The target was the head-to-tail stopper from Caudoviricetes: MSGSMRLHNPGQFEQVFDTAGHVLAGGESRVVTETDDYTDTLISRGVILSSPAEPSLIARRKKTTPQAGTTEGN

The starting binder was a nanobody, numbered sequentially here rather than by an antibody scheme: QVQLQESGGGLVQPGGSLRLSCAASGDTSSINLMGWYRQSPGKQRELVATITSIGGTSHVYSVKGRFTISRENAKNAWYLQMNSLKPEDTGVYYCHAQSDFRPRSWGQGTQVTVSS

The predicted pose of the binder on its target:
Amino acid sequence: MSGSMRLHNPGQFEQVFDTAGHVLAGGESRVVTETDDYTDTLISRGVILSSPAEPSLIARRKKTTPQAGTTEGN
Amino acid sequence: QVQLQESGGGLVQPGGSLRLSCAASGDTSSINLMGWYRQSPGKQRELVATITSIGGTSHVYSVKGRFTISRENAKNAWYLQMNSLKPEDTGVYYCHAQSDFRPRSWGQGTQVTVSS
Repeated sequence: MSGSMRLHNPGQFEQVFDTAGHVLAGGESRVVTETDDYTDTLISRGVILSSPAEPSLIARRKKTTPQAGTTEGN
Repeated sequence: QVQLQESGGGLVQPGGSLRLSCAASGDTSSINLMGWYRQSPGKQRELVATITSIGGTSHVYSVKGRFTISRENAKNAWYLQMNSLKPEDTGVYYCHAQSDFRPRSWGQGTQVTVSS
């Protein structure tokens, strides 16, 4: 997905949100550029919420990212 | 609620191996992520490896290639195979489990000491 995604933990308990072990505290939000399959399952179950994080001012500049933005490990 | 019990720690020489086990009981059908953490003297608890219910695994860089997290399919048991142990691996190792919408569960820890 082009741009960044904002993940939010709406619950009161911290949650590990990806296979790498990154943690969102209760009520915490974090901007990420990729999710893994486990993150996606948490989103689908409503444990973690996602929303677009791309600022509208940056989007006005329309930084065209060619398909080279598929760099591995990111 | 989930209860976790670690075993398999001990004293080994550098280059040696240990296999840690974590047995889970209670409401184990809801566990969707398991992890091993460790705490060295004077340091905070740090992640070592994770495994998810959908089969993904991850190991932190310092243990990659030496440690392997795994799951026993027919049991509520998870393992950490530790090979090529180094003194830096010394610490208390904790099993950790996560279920949706619940507090993370922790075992009591098992001591691993790597000393020449």

The site combined a helical face of the target, bearing Asp37, Tyr38, Leu42 and Arg45, with loops that included Phe13 to Val16, Asp18 to Gly21, Gly46 and Val47. Initially the binder's CDR1 and CDR2 gathered around Tyr38 and Thr19, while CDR3 lay along Phe13 to Val16 and reached Arg45. Every structure was computed, and every verdict on binding came from a predicted score for the interface, not a measurement. Each mutant was made from the incumbent, the best design up to then, and compared with it.

The first mutant, L33V with Q98I and F101N, was far inferior by the score. It had no reliable pose. In the starting design, Leu33 of CDR1 had packed against the target's Val16 and Tyr38, while in CDR3 Gln98 hydrogen-bonded to Gln15 and the Val16 backbone, and Phe101 covered Gly46 and Val47. Shrinking two hydrophobic side chains and removing a polar amide could each have hurt.

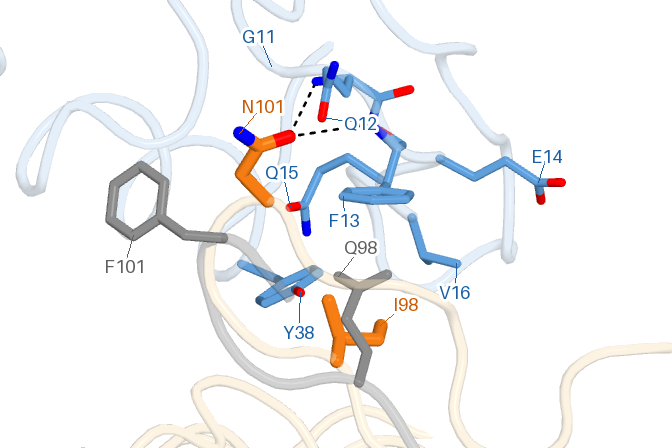
Q98I and F101N near the target's Phe13 to Val16 and Tyr38, with old side chains gray, new ones orange and target residues blue. Only one of the repeated predictions is pictured each time, with dashes for its possible hydrogen bonds; the text counts only contacts that most of the models share.

R104Y, in CDR3, scored as inferior. Arg104 had formed a salt bridge with the target's Glu14, and with tyrosine the complex could not be placed confidently. The charge was gone, but a rigid ring may also have fitted badly where a flexible chain had lain.

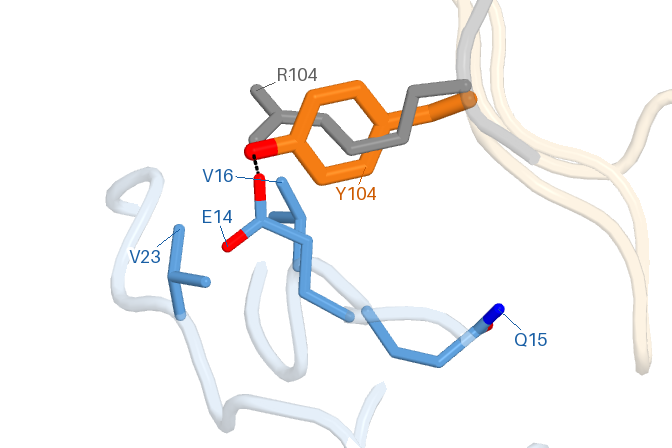
R104Y beside the target's Glu14, Gln15, Val16 and Val23.

Combining L33K, D100N and R104K gave a far inferior score. No dependable pose emerged. Lys33 would have brought charge to the target's hydrophobic Val16 and Tyr38, and Asn100 lacked the charge with which CDR3's Asp100 had paired with the target's Arg45. Lys104 at least stayed positive, though the effects were inseparable.

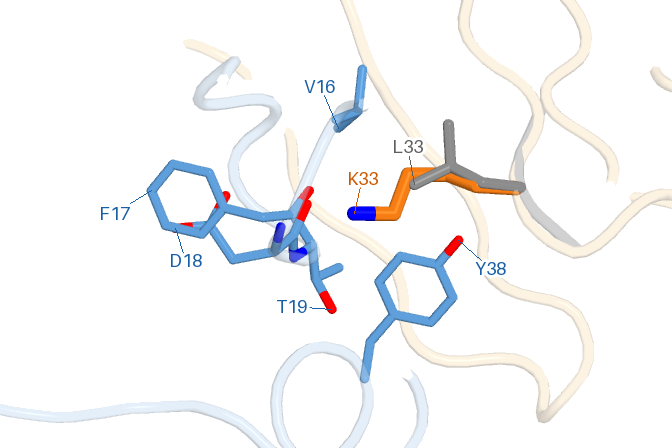
L33K laid onto the earlier design's pose, near the target's Val16, Asp18 and Tyr38.

N32T, L33Q and S58R together were superior by the score, and this mutant became the incumbent. In CDR1, Thr32 added a hydrogen bond to the target's Tyr38, against which asparagine had only packed. Gln33 kept Tyr38 but exchanged Val16 for a hydrogen bond to the Asp18 backbone. In CDR2, the longer Arg58 covered the target's Ala20 as well as Thr19, while Ile54 lost contact with Asp37. Any of the three replacements might have supplied the gain.

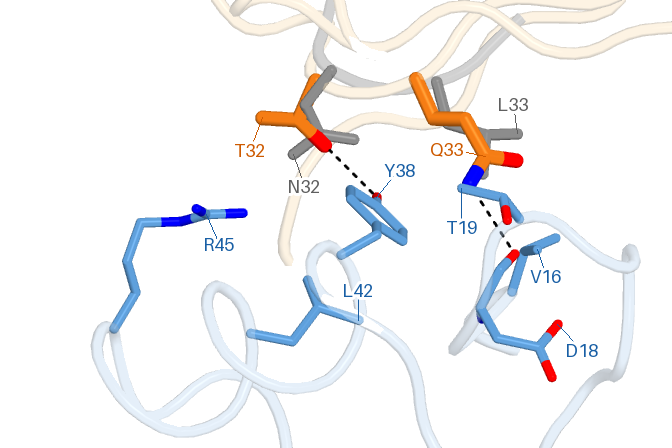
L33Q and N32T among the target's Val16, Asp18, Tyr38 and Arg45.

The score rated Q33L, S99L and R102K superior, and all three were carried forward. Restored, Leu33 gave up the bond to the target's Asp18 and again packed against both Val16 and Tyr38. CDR3 positions 99 and 102 only grazed the target before and after, the former at Gln15 and the latter at Phe13 and Glu14. Hydrophobic packing at 33 was thus a plausible cause, though not an isolated one.

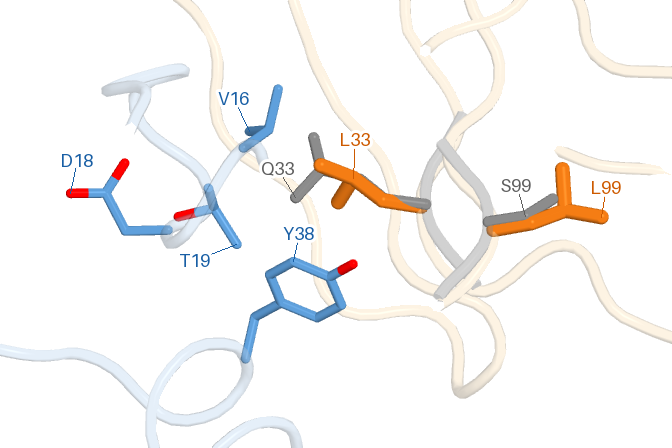
Q33L and S99L, with the target's Val16, Asp18, Thr19 and Tyr38.

With T32N, T52K and K102R, the mutant was far inferior by the score. Its pose was uncertain. Two replacements restored starting residues, one at the expense of the threonine that hydrogen-bonded to the target's Tyr38. The newcomer was Lys52 in CDR2, long and charged where a compact threonine had packed against that same ring, and it may have crowded the site.

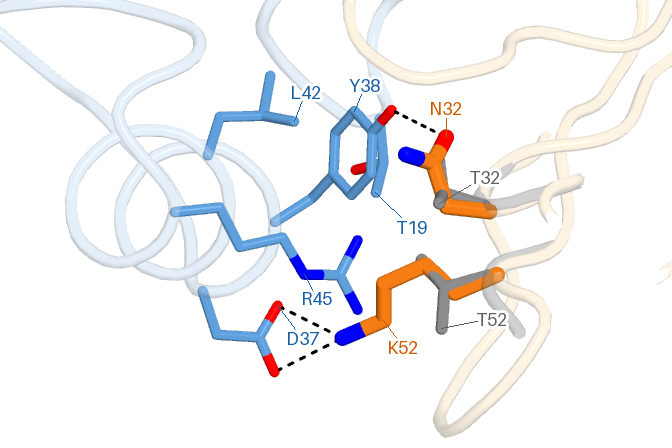
T52K and T32N around the target's Thr19, Asp37 and Tyr38.

G56R alone proved superior by the score and joined the incumbent. Gly56 in CDR2 had made no persistent contact, whereas arginine reached the target's Asp37 and formed a salt bridge. Pairing with this exposed helical acid most likely explained the gain.

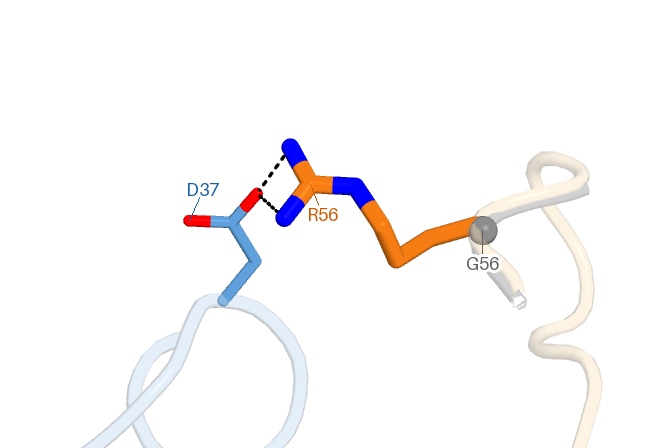
G56R and the target's Asp37.

A mutant carrying L33V, R56Y and L99V scored as far inferior. It could not be positioned with confidence. Tyr56 forfeited the charge pairing with the target's Asp37, and the shorter Val33 may have failed to span Val16 and Tyr38. Leu99 had only brushed Gln15, so its replacement offered a less obvious explanation.

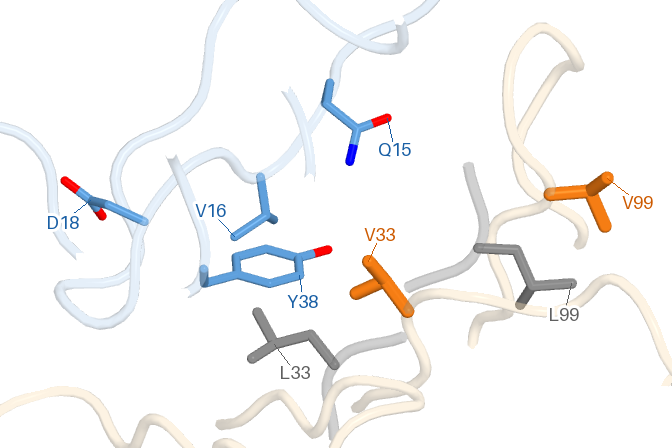
L33V and L99V near the target's Gln15, Val16 and Tyr38.

K102R left the score essentially unchanged and was not kept. Either basic side chain merely skimmed the target's Phe13 and Glu14. A hydrogen bond from the binder's Phe101 backbone to Gln15 disappeared without evident cost.

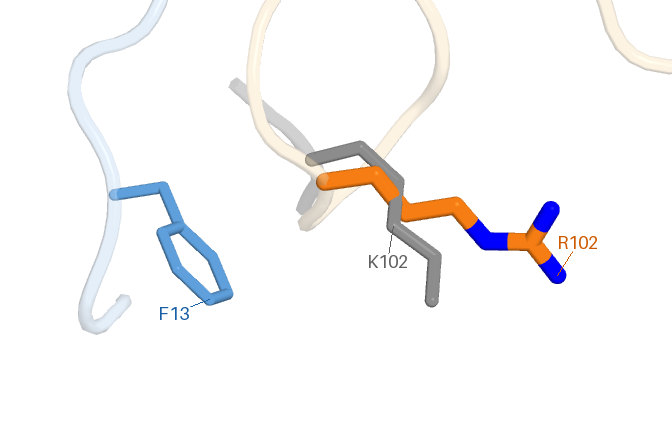
K102R beside the target's Phe13.

R104G also came out level with the incumbent, which stayed. Glycine lost both the salt bridge to the target's Glu14 and packing on Val16, and Phe101 lost its backbone bond to Gln15. In return, the binder's Gln98 packed against Gln15 and bonded to the Val16 backbone, and Phe101 met Gly46. The bridge therefore looked dispensable, which suggested that tyrosine's earlier trouble had been its bulk.

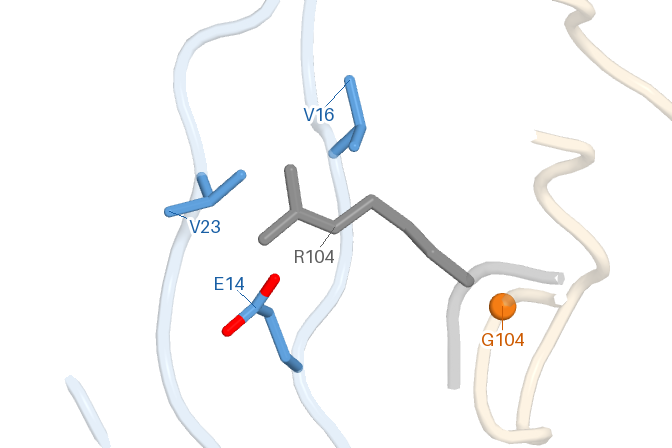
R104G with the target's Glu14, Val16 and Val23.

By the score, P103L was far inferior. Pro103 had rested against the target's Phe13, and the leucine mutant had no trustworthy pose. Since leucine is hydrophobic too, proline's compact ring or its restraint of the CDR3 backbone was probably what mattered.

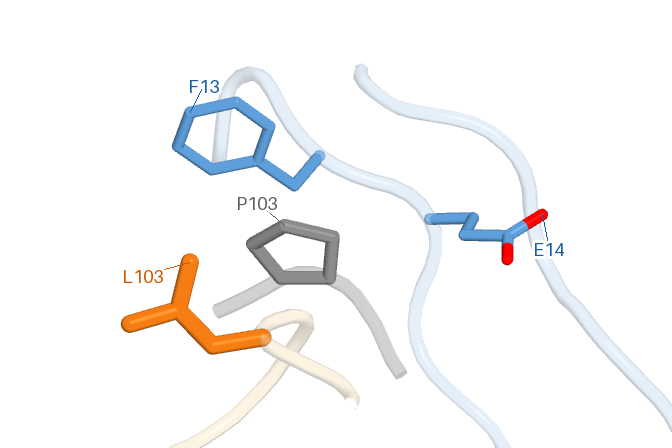
P103L laid onto the earlier design's pose, next to the target's Phe13 and Glu14.

K102M made no appreciable difference to the score, so lysine remained. Methionine lightly touched the target's Phe13, Glu14 and now Gln15. This peripheral position apparently did not need a charge.

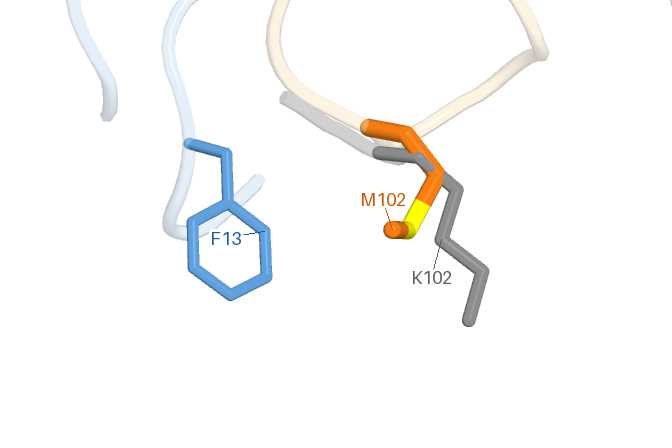
K102M beside the target's Phe13.

T50R, L99D and R104F made a mutant that was far inferior by the score. No credible pose was found. Thr50 in CDR2 had hydrogen-bonded to the target's Thr19 backbone, a close approach that arginine might not fit. Asp99 added an acid to a loop facing the target's Glu14, and Phe104 again put a ring at that position. The blame could not be apportioned.

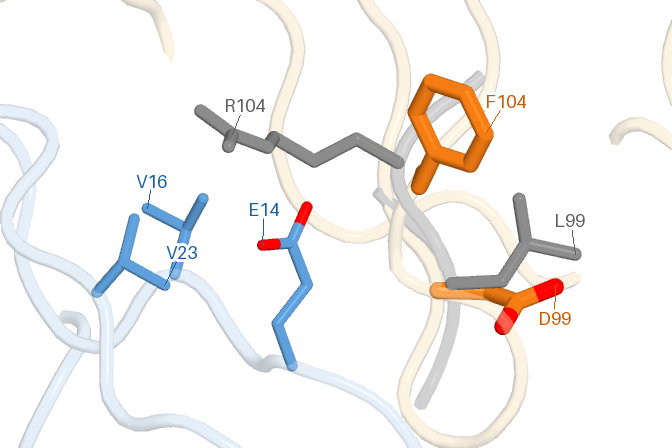
R104F and L99D laid onto the earlier design's pose, near the target's Glu14, Val16 and Val23.

The combination of L33S, R58I and D100L likewise scored as far inferior. Its placement was unresolved. Ser33 offered little surface to the target's Val16 and Tyr38, Ile58 could not make the hydrogen bond that Arg58 by then formed with Thr19, and Leu100 could not pair with Arg45.

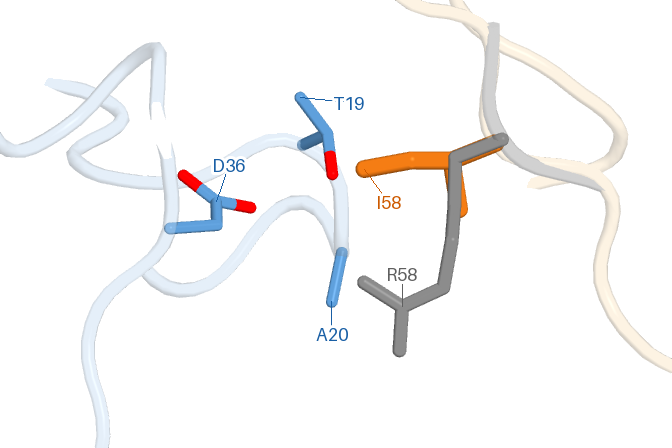
R58I laid onto the earlier design's pose, with the target's Thr19, Ala20 and Asp36.

Taken singly, R58I was far inferior by the score. Isoleucine still packed against the target's Thr19 but lost the hydrogen bond and the contact with Ala20, and extra packing of the binder's Arg56 on Asp37 did not compensate. This loop seemed to favor a long side chain with a polar tip.

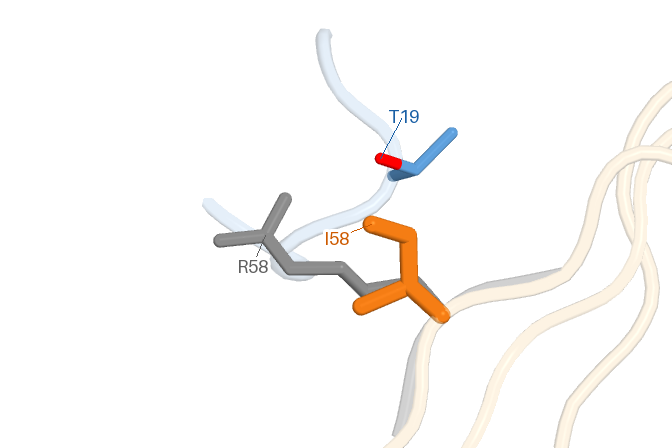
R58I and the target's Thr19, with the old binder laid onto the new pose.

The score judged T32M, R56H and H96Y inferior. Met32 packed against the target's Tyr38 without threonine's hydrogen bond, and the shorter, largely neutral His56 no longer held Asp37. At the base of CDR3, Tyr96 lost histidine's faint contact with Val16, although Gln98 gained a bond to the Val16 backbone. The two lost polar interactions were the likeliest causes.

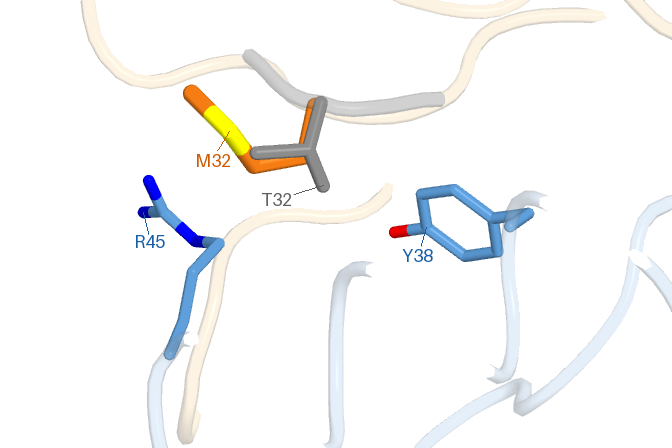
T32M near the target's Tyr38 and Arg45.

H96L scored on a par with the incumbent and was set aside. The faint contact with the target's Val16 again vanished, and the binder's Gln98 again bonded to that residue's backbone. His96 seemed to contribute little.

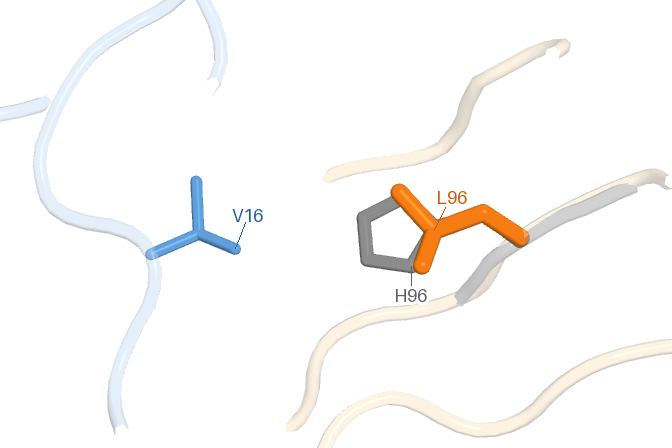
H96L and the target's Val16.

L99S, a return to the starting residue, was superior by the score and was kept. Serine, like leucine, only brushed the target's Gln15, but its neighbor Gln98 now packed against Gln15 and hydrogen-bonded to both the Val16 backbone and Tyr38, while Phe101 lost its backbone bond to Gln15. The benefit was presumably indirect, with serine letting CDR3 settle differently. Leu99 had probably been a passenger in the earlier gain.

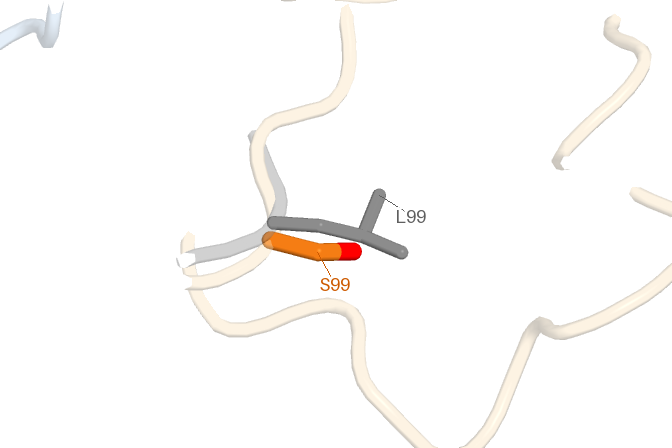
L99S, with no target residue close enough to be drawn.

That mutant was the best overall, far superior to the start by the score and with a confidently predicted interface. It retained N32T, G56R, S58R and R102K: QVQLQESGGGLVQPGGSLRLSCAASGDTSSITLMGWYRQSPGKQRELVATITSIGRTRHVYSVKGRFTISRENAKNAWYLQMNSLKPEDTGVYYCHAQSDFKPRSWGQGTQVTVSS

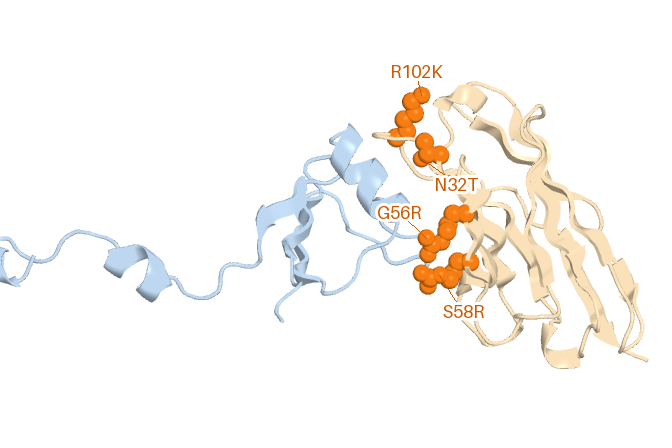
The final complex, with the target pale blue, the binder pale orange and side chains that differ from the start as orange spheres.

For this target, the predictions favored surrounding Tyr38 with the binder's Thr32 and Gln98 as hydrogen-bond partners, compact Thr52 alongside, and Leu33 spanning to Val16. In CDR2 they favored arginine at 56 for the target's Asp37 and at 58 for Thr19 and Ala20, with Thr50 bonded to the Thr19 backbone. In CDR3 they favored a small serine at 99 and proline at 103 against the target's Phe13. Asp100 paired with the target's Arg45 and Phe101 over Gly46 and Val47 also looked worth keeping, although, like positions 50, 52 and 98, they were changed only in combinations. Positions 96 and 102 tolerated the single replacements tried, and 104 could do without its salt bridge. The clearest things to avoid were isoleucine at 58, leucine at 103 and an aromatic ring at 104, with weaker evidence against short or charged residues at 33 and long basic ones at 50 or 52.